Reading a minibinder interface on an acyl-homoserine-lactone synthase

A tryptophan, with its broad indole ring, marks a short helix on our target, the acyl-homoserine-lactone synthase of Rhizobiales bacterium UBA3134. The site runs from that helix across neighbouring strands and loops. All structures and binding outcomes here are computed, and none is measured.

Target sequence: MIHVVTKANRAIYQEQMEEQFHIRHDIYVKQRKWMDLDRPDGREIDQFDNDDATYLLMLEDNRVIGGSRFVPTIKPHLMSEVFAFLANVRGVQRGHDIVEWTRIFIVPEKRSVFNLKKMYAGVLEYCLNEGFNTITIVMETWWIPRFLELGWDVIPLGEPMMHDNMEIIAVMVNI

Starting binder sequence: MSKKEEKEVFNDEFLKNKRKLFKAYDEGDKKEFRKAFRKIIKAAFKLPNFSFSGGYQEFLKKFQ

Predicted starting complex, target first:
């Protein structure tokens, strides 16, 4: 089941919020070797984990099995502050109806077509409920076929680049 | 080059590289995937409305 966690209700999800920070450390620091994100407390937290962030947490028996972070594009966000060079052709997209989707994960033991589709359905429902028409993402190019298989149109904002042995690209998706 | 000729060249190049892209994806071949992907993107930025979408025919609709 997907739970929407904002500043307003974050206290009732405190255990799950800590869990997702540790899962993010396992994925982005330990597995992907993004060492600039390493912290001594075993949590992965950056400057965009703030009061304006919304988290979609996929829970099973109150345990986090998947997650996503959404940040407003009208404020400083990951693409605008860290990866603006990836939007070199079409520019960083900003708007009240444009949200940035980051930190997308499903834990390895729960990866399935069913759980992937549930994650995407939850993201779509969230965007519709909040009035978001467009999502921006910095992602590995290898994941693009998965979005296409689910019927999503992916619009590149610039050329792909190699970053830490991964080929990444900035994209937008119109809902 | 006329709009018709540009469309035909783009369609041939896109179709060729799309086949290579999905073959590489199905085989788990990231090197060949990236090679095909970069060729598709290079061609796509000649067009202001390009998106990756479900199929070749869906892509062509964006020129109409």
């Amino acid at each position: 089941m997907i739970h929407v966690v904002t500043k307003a209700n974050r206290a009732i999800y405190q255990e799950q919020m800590e869990e997702q920070f540790h899962i993010r450390h396992d994925i982005y620091v330990k597995q992907r070797k993004w060492m600039d994100l390493d912290r001594p407390d075993g949590r992965e937290i950056d400057q965009f984990d703030n009061d304006d962030a919304t988290y979609l947490l996929m829970l099973e028996d109150n345990r986090v099995i998947g997650g996503s972070r959404f940040v407003p594009t009208i404020k400083p966000h990951l693409m605008s502050e860290v990866f603006a060079f990836l939007a070199n052709v079409r520019g960083v997209q900003r708007g009240h109806d444009i949200v940035e989707w980051t930190r997308i994960f499903i834990v390895p033991e729960k990866r399935s077509v069913f759980n992937l589709k549930k994650m995407y359905a939850g993201v779509l429902e969230y965007c519709l409920n909040e009035g978001f028409n467009t999502i921006t993402i910095v992602m590995e190019t290898w994941w693009i076929p998965r979005f296409l298989e689910l019927g999503w149109d992916v619009i590149p904002l610039g050329e792909p680049m190699m970053h830490d042995n991964m080929e990444i690209i900035a994209v937008m998706v119109n809902i | 080059m006329s709009k018709k000729e540009e469309k035909e060249v783009f369609n041939d190049e896109f179709l060729k590289n799309k086949r290579k892209l999905f073959k590489a994806y199905d085989e788990g071949d990231k090197k060949e995937f990236r090679k095909a992907f970069r060729k598709i993107i290079k061609a796509a930025f000649k067009l202001p409305n390009f998106s990756f979408s479900g199929g070749y025919q869906e892509f062509l609709k964006k020129f109409q």

The binder has 64 residues, so any higher residue number belongs to the target. Binder helices 2 and 3 meet the target helix around W142, helix 3 continues toward P160, and the following loop and helix 4 reach R90 and V154. Each mutant is built on the current lead and compared with it.

1. Q: Does predicted binding survive R34K/F52L intact? A: No, it weakens. In helix 3, R34 lies against target M162 and E167, while lysine keeps only E167. In helix 4, leucine retains the backbone hydrogen bond of F52 with V154 and touches P156, but loses side-chain contact with I144, L148 and V154. The K30 salt bridge to E140 also goes, despite new contacts at E149 and W152. Poorer filling of a hydrophobic patch is a plausible cause, though either substitution could be responsible.

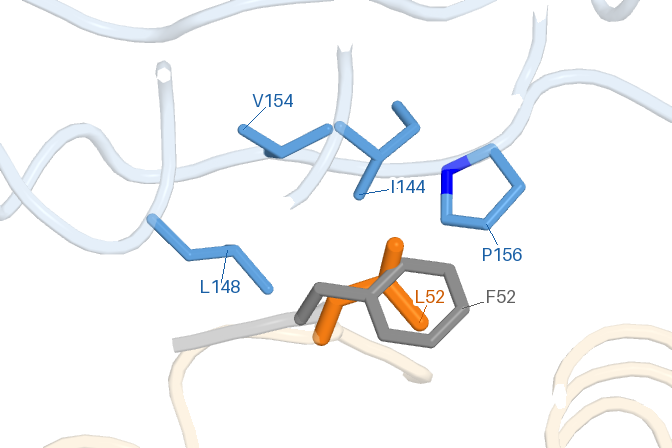
F52L beside target I144, L148, V154 and P156, with the old side chain gray, the new one orange and target residues blue. Only one of the repeated predictions is pictured each time, with dashes for its possible hydrogen bonds; only those that persist from model to model count as bonds in the text.

2. Q: Weaker or stronger in the model: the binder with K30F/F33L? A: Far weaker, with no dependable placement on the target. In the current lead, these helix 3 residues both touch target W142; K30 also pairs with E140, and F33 covers T141 and P145. The mutant gives up a charge and an aromatic ring together, so we cannot divide the blame.

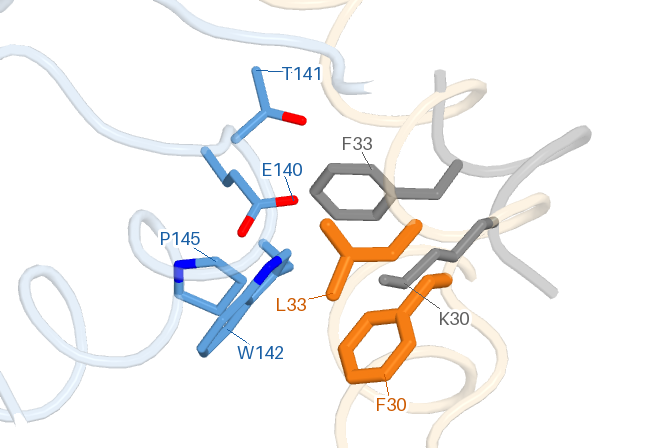
K30F and F33L with target E140, T141, W142 and P145.

3. Q: Is K30S/I41F predicted to impair binding? A: Yes, severely, and the binder's position becomes uncertain. Serine is short and uncharged, so it cannot replace the K30 salt bridge to target E140. Farther along helix 3, I41 fits against P156 and P160, where phenylalanine may be too bulky. Both explanations remain inferences.

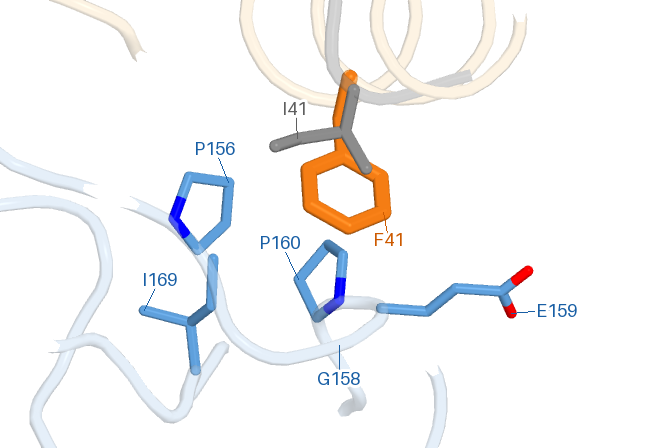
I41F near target P156, G158, E159, P160 and I169.

4. Q: Should we expect G28A/F45E to boost binding? A: No, expect a steep decline, with no reliable bound arrangement. G28, in a binder loop, only grazes target W142, although its flexibility may help the chain turn. F45, in helix 3, rests on V89, R90, P156, G158 and E159. Glutamate would put a charge on a partly nonpolar surface beside the acidic E159, a plausible penalty that this pair does not isolate.

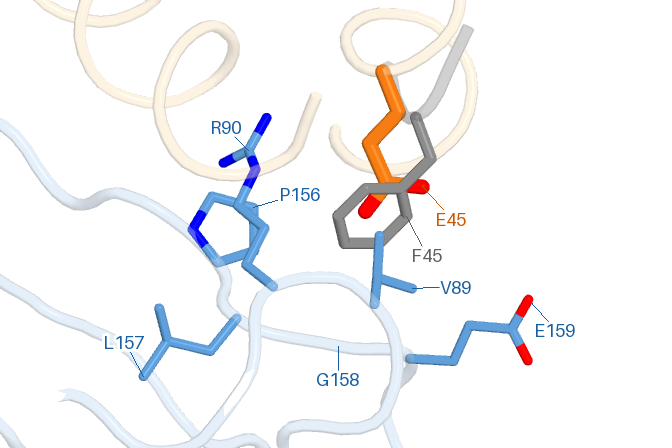
F45E laid onto the earlier design's pose, with target V89, R90 and P156 through E159.

5. Q: Does modelled binding survive G55V intact? A: No, it weakens greatly, and no convincing complex emerges. G55, in helix 4, has no persistent contact with the target, so contacts do not explain this. Perhaps branched valine crowds the binder or disfavors a backbone shape that glycine allows.

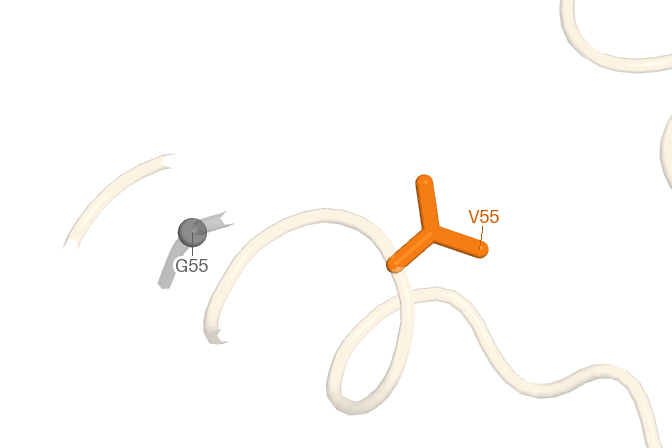
G55V laid onto the earlier design's pose, with no target residue close enough to draw.

6. Q: Weaker or stronger, by prediction: the binder with F33W/F52Y? A: Much weaker, without a trustworthy docking position. F33 normally meets target T141, W142 and P145, while F52 meets I144, L148 and V154. Both replacements remain aromatic, but each adds size and a polar group. One or both sites may have little tolerance for that.

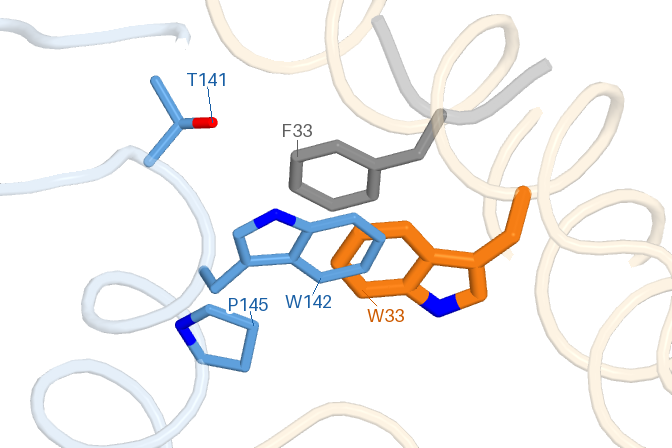
F33W beside target T141, W142 and P145.

7. Q: Does F50M impair computed binding? A: Yes, it does. F50, in the loop before helix 4, leans on target P156 and hydrogen-bonds to R90 through its backbone. Methionine only brushes these residues, and the backbone bond from binder P48 to R90 disappears too, although I41 gains contact with I169. The rigid ring may hold the loop where its backbone can reach the arginine.

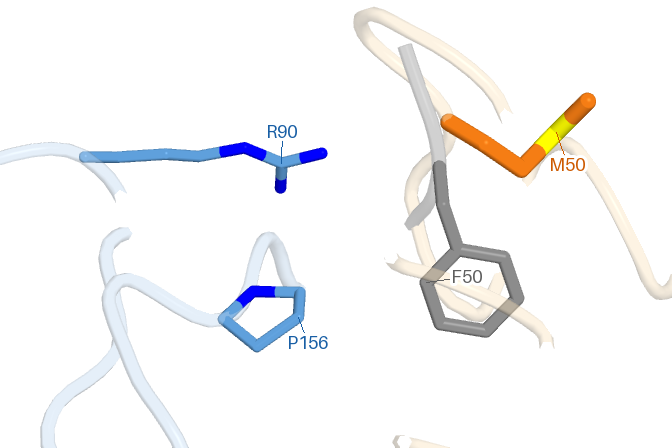
F50M with target R90 and P156.

8. Q: Should we expect K18F to boost binding? A: Yes, a boost is predicted, and this mutant becomes the current lead. K18, in helix 2, makes no lasting target contact. Phenylalanine lightly touches target L148, and binder F22 now reaches E149. A nonpolar ring may extend the hydrophobic edge of the interface, though so light a contact is an incomplete explanation.

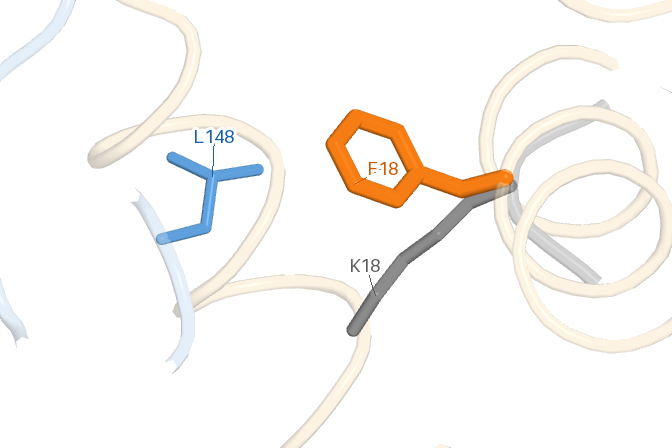
K18F near target L148.

9. Q: Does predicted binding survive F22M/Y25F intact? A: Yes, and it improves, so both substitutions join K18F in the current lead. In helix 2, methionine keeps the contact of F22 with target P145 but drops E149. F25 stays against W142 and P145, replacing the tyrosine's hydrogen bond to R146 with side-chain packing. Binder F45 also gains L157. The helix may settle more comfortably, but neither substitution earns the credit alone.

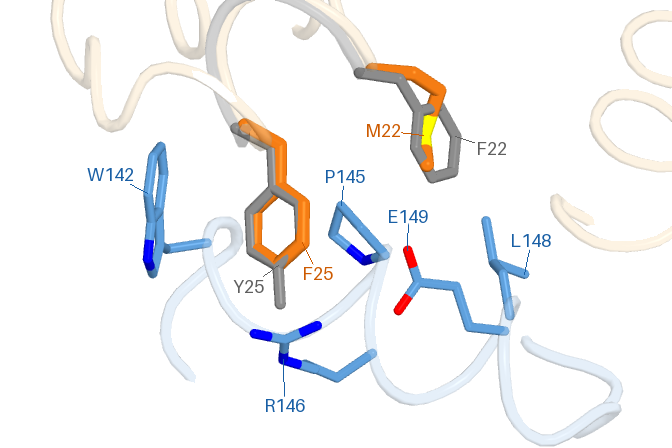
F22M and Y25F with target W142, P145, R146, L148 and E149.

10. Q: Weaker or stronger in the model: the binder with A44G/F45L? A: Neither, and the current lead stays. In helix 3, glycine loses the faint contact of A44 with target R90. Leucine at 45 keeps V89, P156 and E159 while releasing R90, L157 and G158. The surrendered contacts appear to contribute little overall.

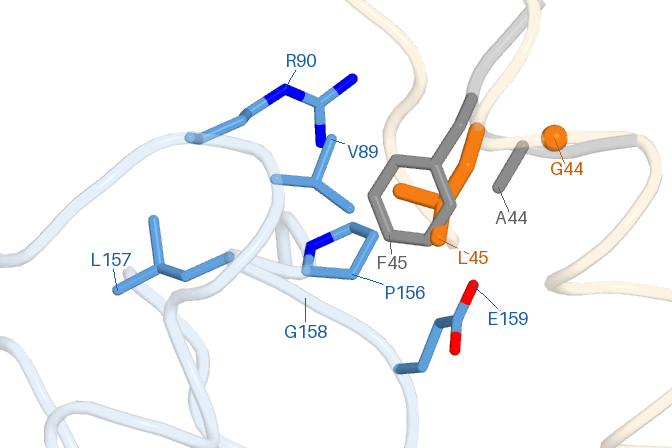
A44G and F45L with target V89, R90 and P156 through E159.

11. Q: Is F45L alone predicted to impair binding? A: No, binding is about the same, and the substitution is not kept. Leucine covers target V89, P156, G158 and E159, losing R90 and L157. Elsewhere, binder R34 gains a salt bridge to E140 and F18 leaves L148. Set beside mutant 4, this suggests that position 45 needs nonpolar bulk more than an aromatic ring.

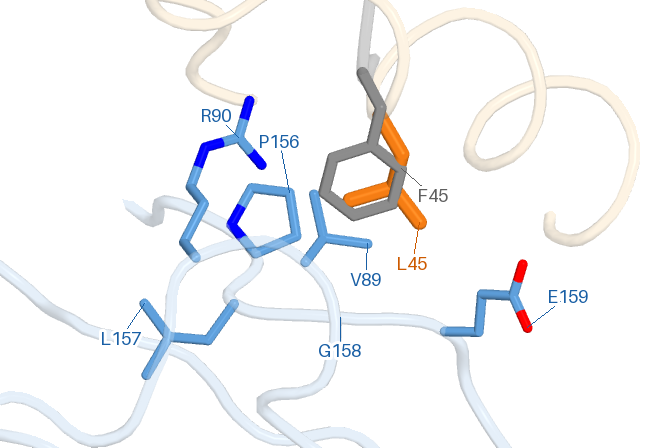
F45L with target V89, R90 and P156 through E159.

12. Q: Should we expect F33L to boost binding? A: No, expect a large decline. Leucine still touches target W142 but loses T141 and P145. Binder F25 and K30 both lose W142, and the K30 salt bridge to E140 breaks. The phenyl ring seems to organize this whole cluster, and its removal may have been enough to undo mutant 2.

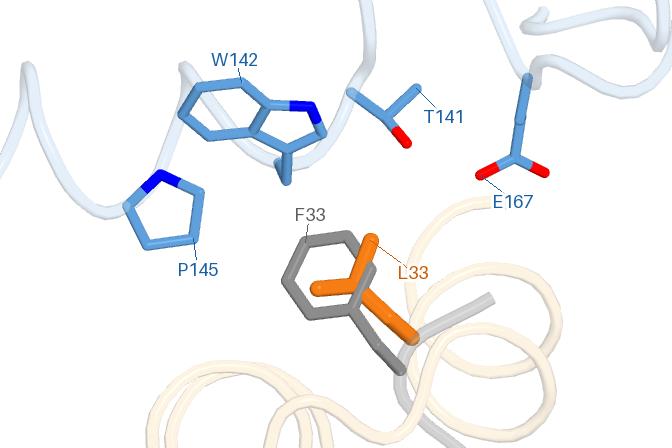
F33L with target T141, W142, P145 and E167.

13. Q: Does modelled binding survive G54M intact? A: Yes, and it improves, making this the current lead. Neither glycine nor methionine at this helix 4 position contacts the target consistently. Elsewhere, R34 gains a salt bridge to target E140, the F50 backbone bonds to R90, and S51 meets I155, while F45 loses L157. The benefit looks indirect, perhaps because methionine favors a helix more than glycine does.

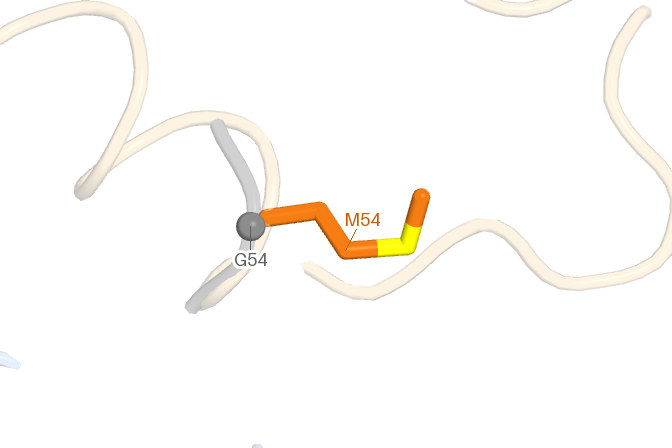
G54M, with no target residue close enough to draw.

14. Q: Weaker or stronger, by prediction: the binder with F37W? A: Weaker. Tryptophan at this helix 3 position touches the same target residues as phenylalanine: T141, I144, P160 and I169. Binder F52 gains I169, but the R34 salt bridge to E140 and the F50 backbone bond to R90 are lost. The larger ring may nudge the binder away from these polar partners.

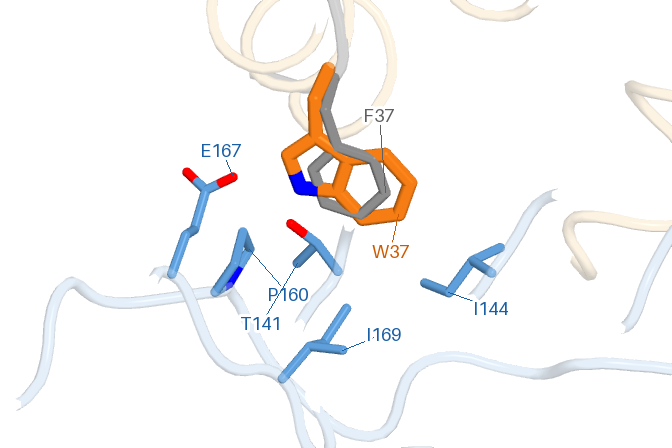
F37W among target T141, I144, P160, E167 and I169.

15. Q: Does F25H impair computed binding? A: No, it is essentially unchanged, and the current lead keeps F25. Histidine preserves contact with target W142, P145 and R146 and adds a hydrogen bond to the W142 backbone. That bond may merely repay the cost of taking a polar ring out of water.

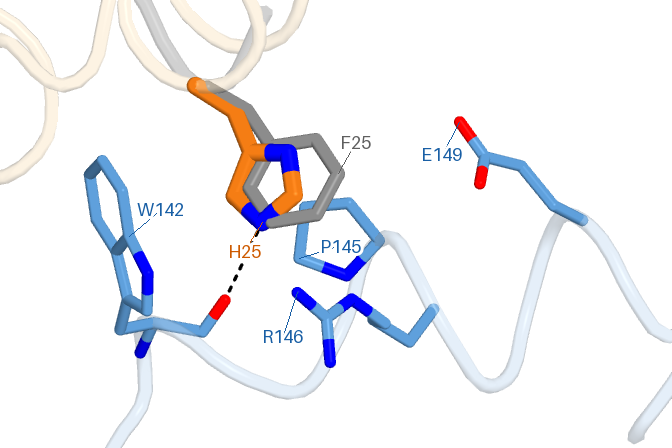
F25H with target W142, P145, R146 and E149.

16. Q: Should we expect F52Y to boost binding? A: No, expect a sharp fall. Tyrosine retains target I144, L148, V154 and P156, along with the backbone bond to V154. However, binder I41 loses P156, and F50 loses its bond to R90. The hydroxyl probably suits this nonpolar patch poorly, which could also account for mutant 6.

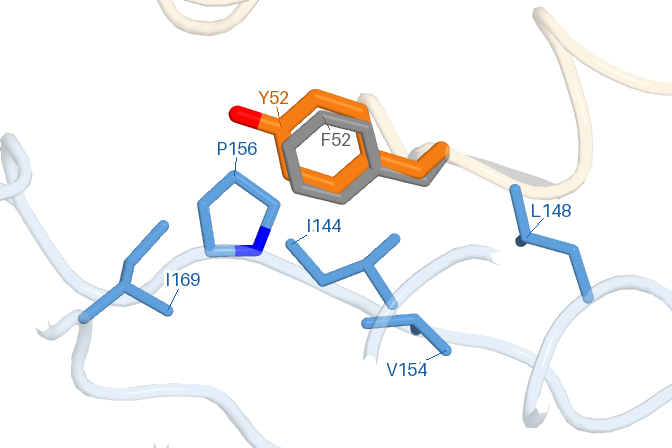
F52Y among target I144, L148, V154, P156 and I169.

The best design is mutant 13, carrying K18F/F22M/Y25F/G54M. It is predicted to bind far better than the starting binder, with a confidently modelled interface.

Final binder sequence: MSKKEEKEVFNDEFLKNFRKLMKAFDEGDKKEFRKAFRKIIKAAFKLPNFSFSMGYQEFLKKFQ

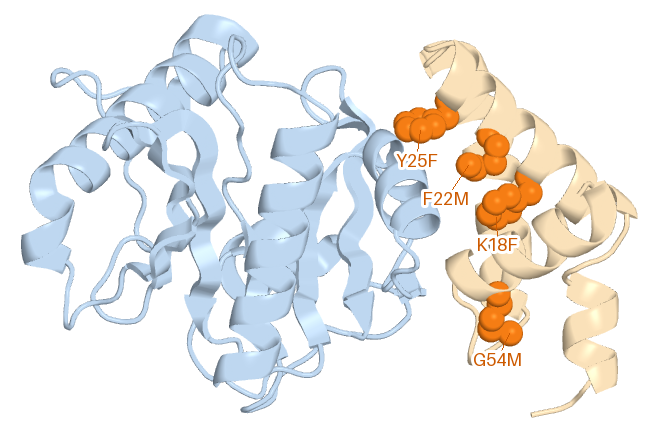
The final complex, with the target pale blue, the binder pale orange and side chains that differ from the start as orange spheres.

What does this target want from a binder? The predictions favor phenylalanine at binder positions 33, against target T141, W142 and P145; 37, against I144, P160 and I169; and 52, against I144, L148 and V154. They also favor F50 beside P156, in a loop whose backbone bonds to R90. Position 45 accepts phenylalanine or leucine, and position 25 accepts phenylalanine or histidine. F18, the M22/F25 pair and M54 accompany the predicted gains.

Around this core, the favored design keeps I41 against the target's prolines and sets positive K30, R34 and R38 against acidic E140 and E167, though none of these is tested alone. The predictions argue against leucine at 33, tryptophan at 37, methionine at 50, tyrosine at 52 and valine at 55. Glutamate at 45 and removal of the charge at 30 are also suspect, on evidence from paired substitutions only.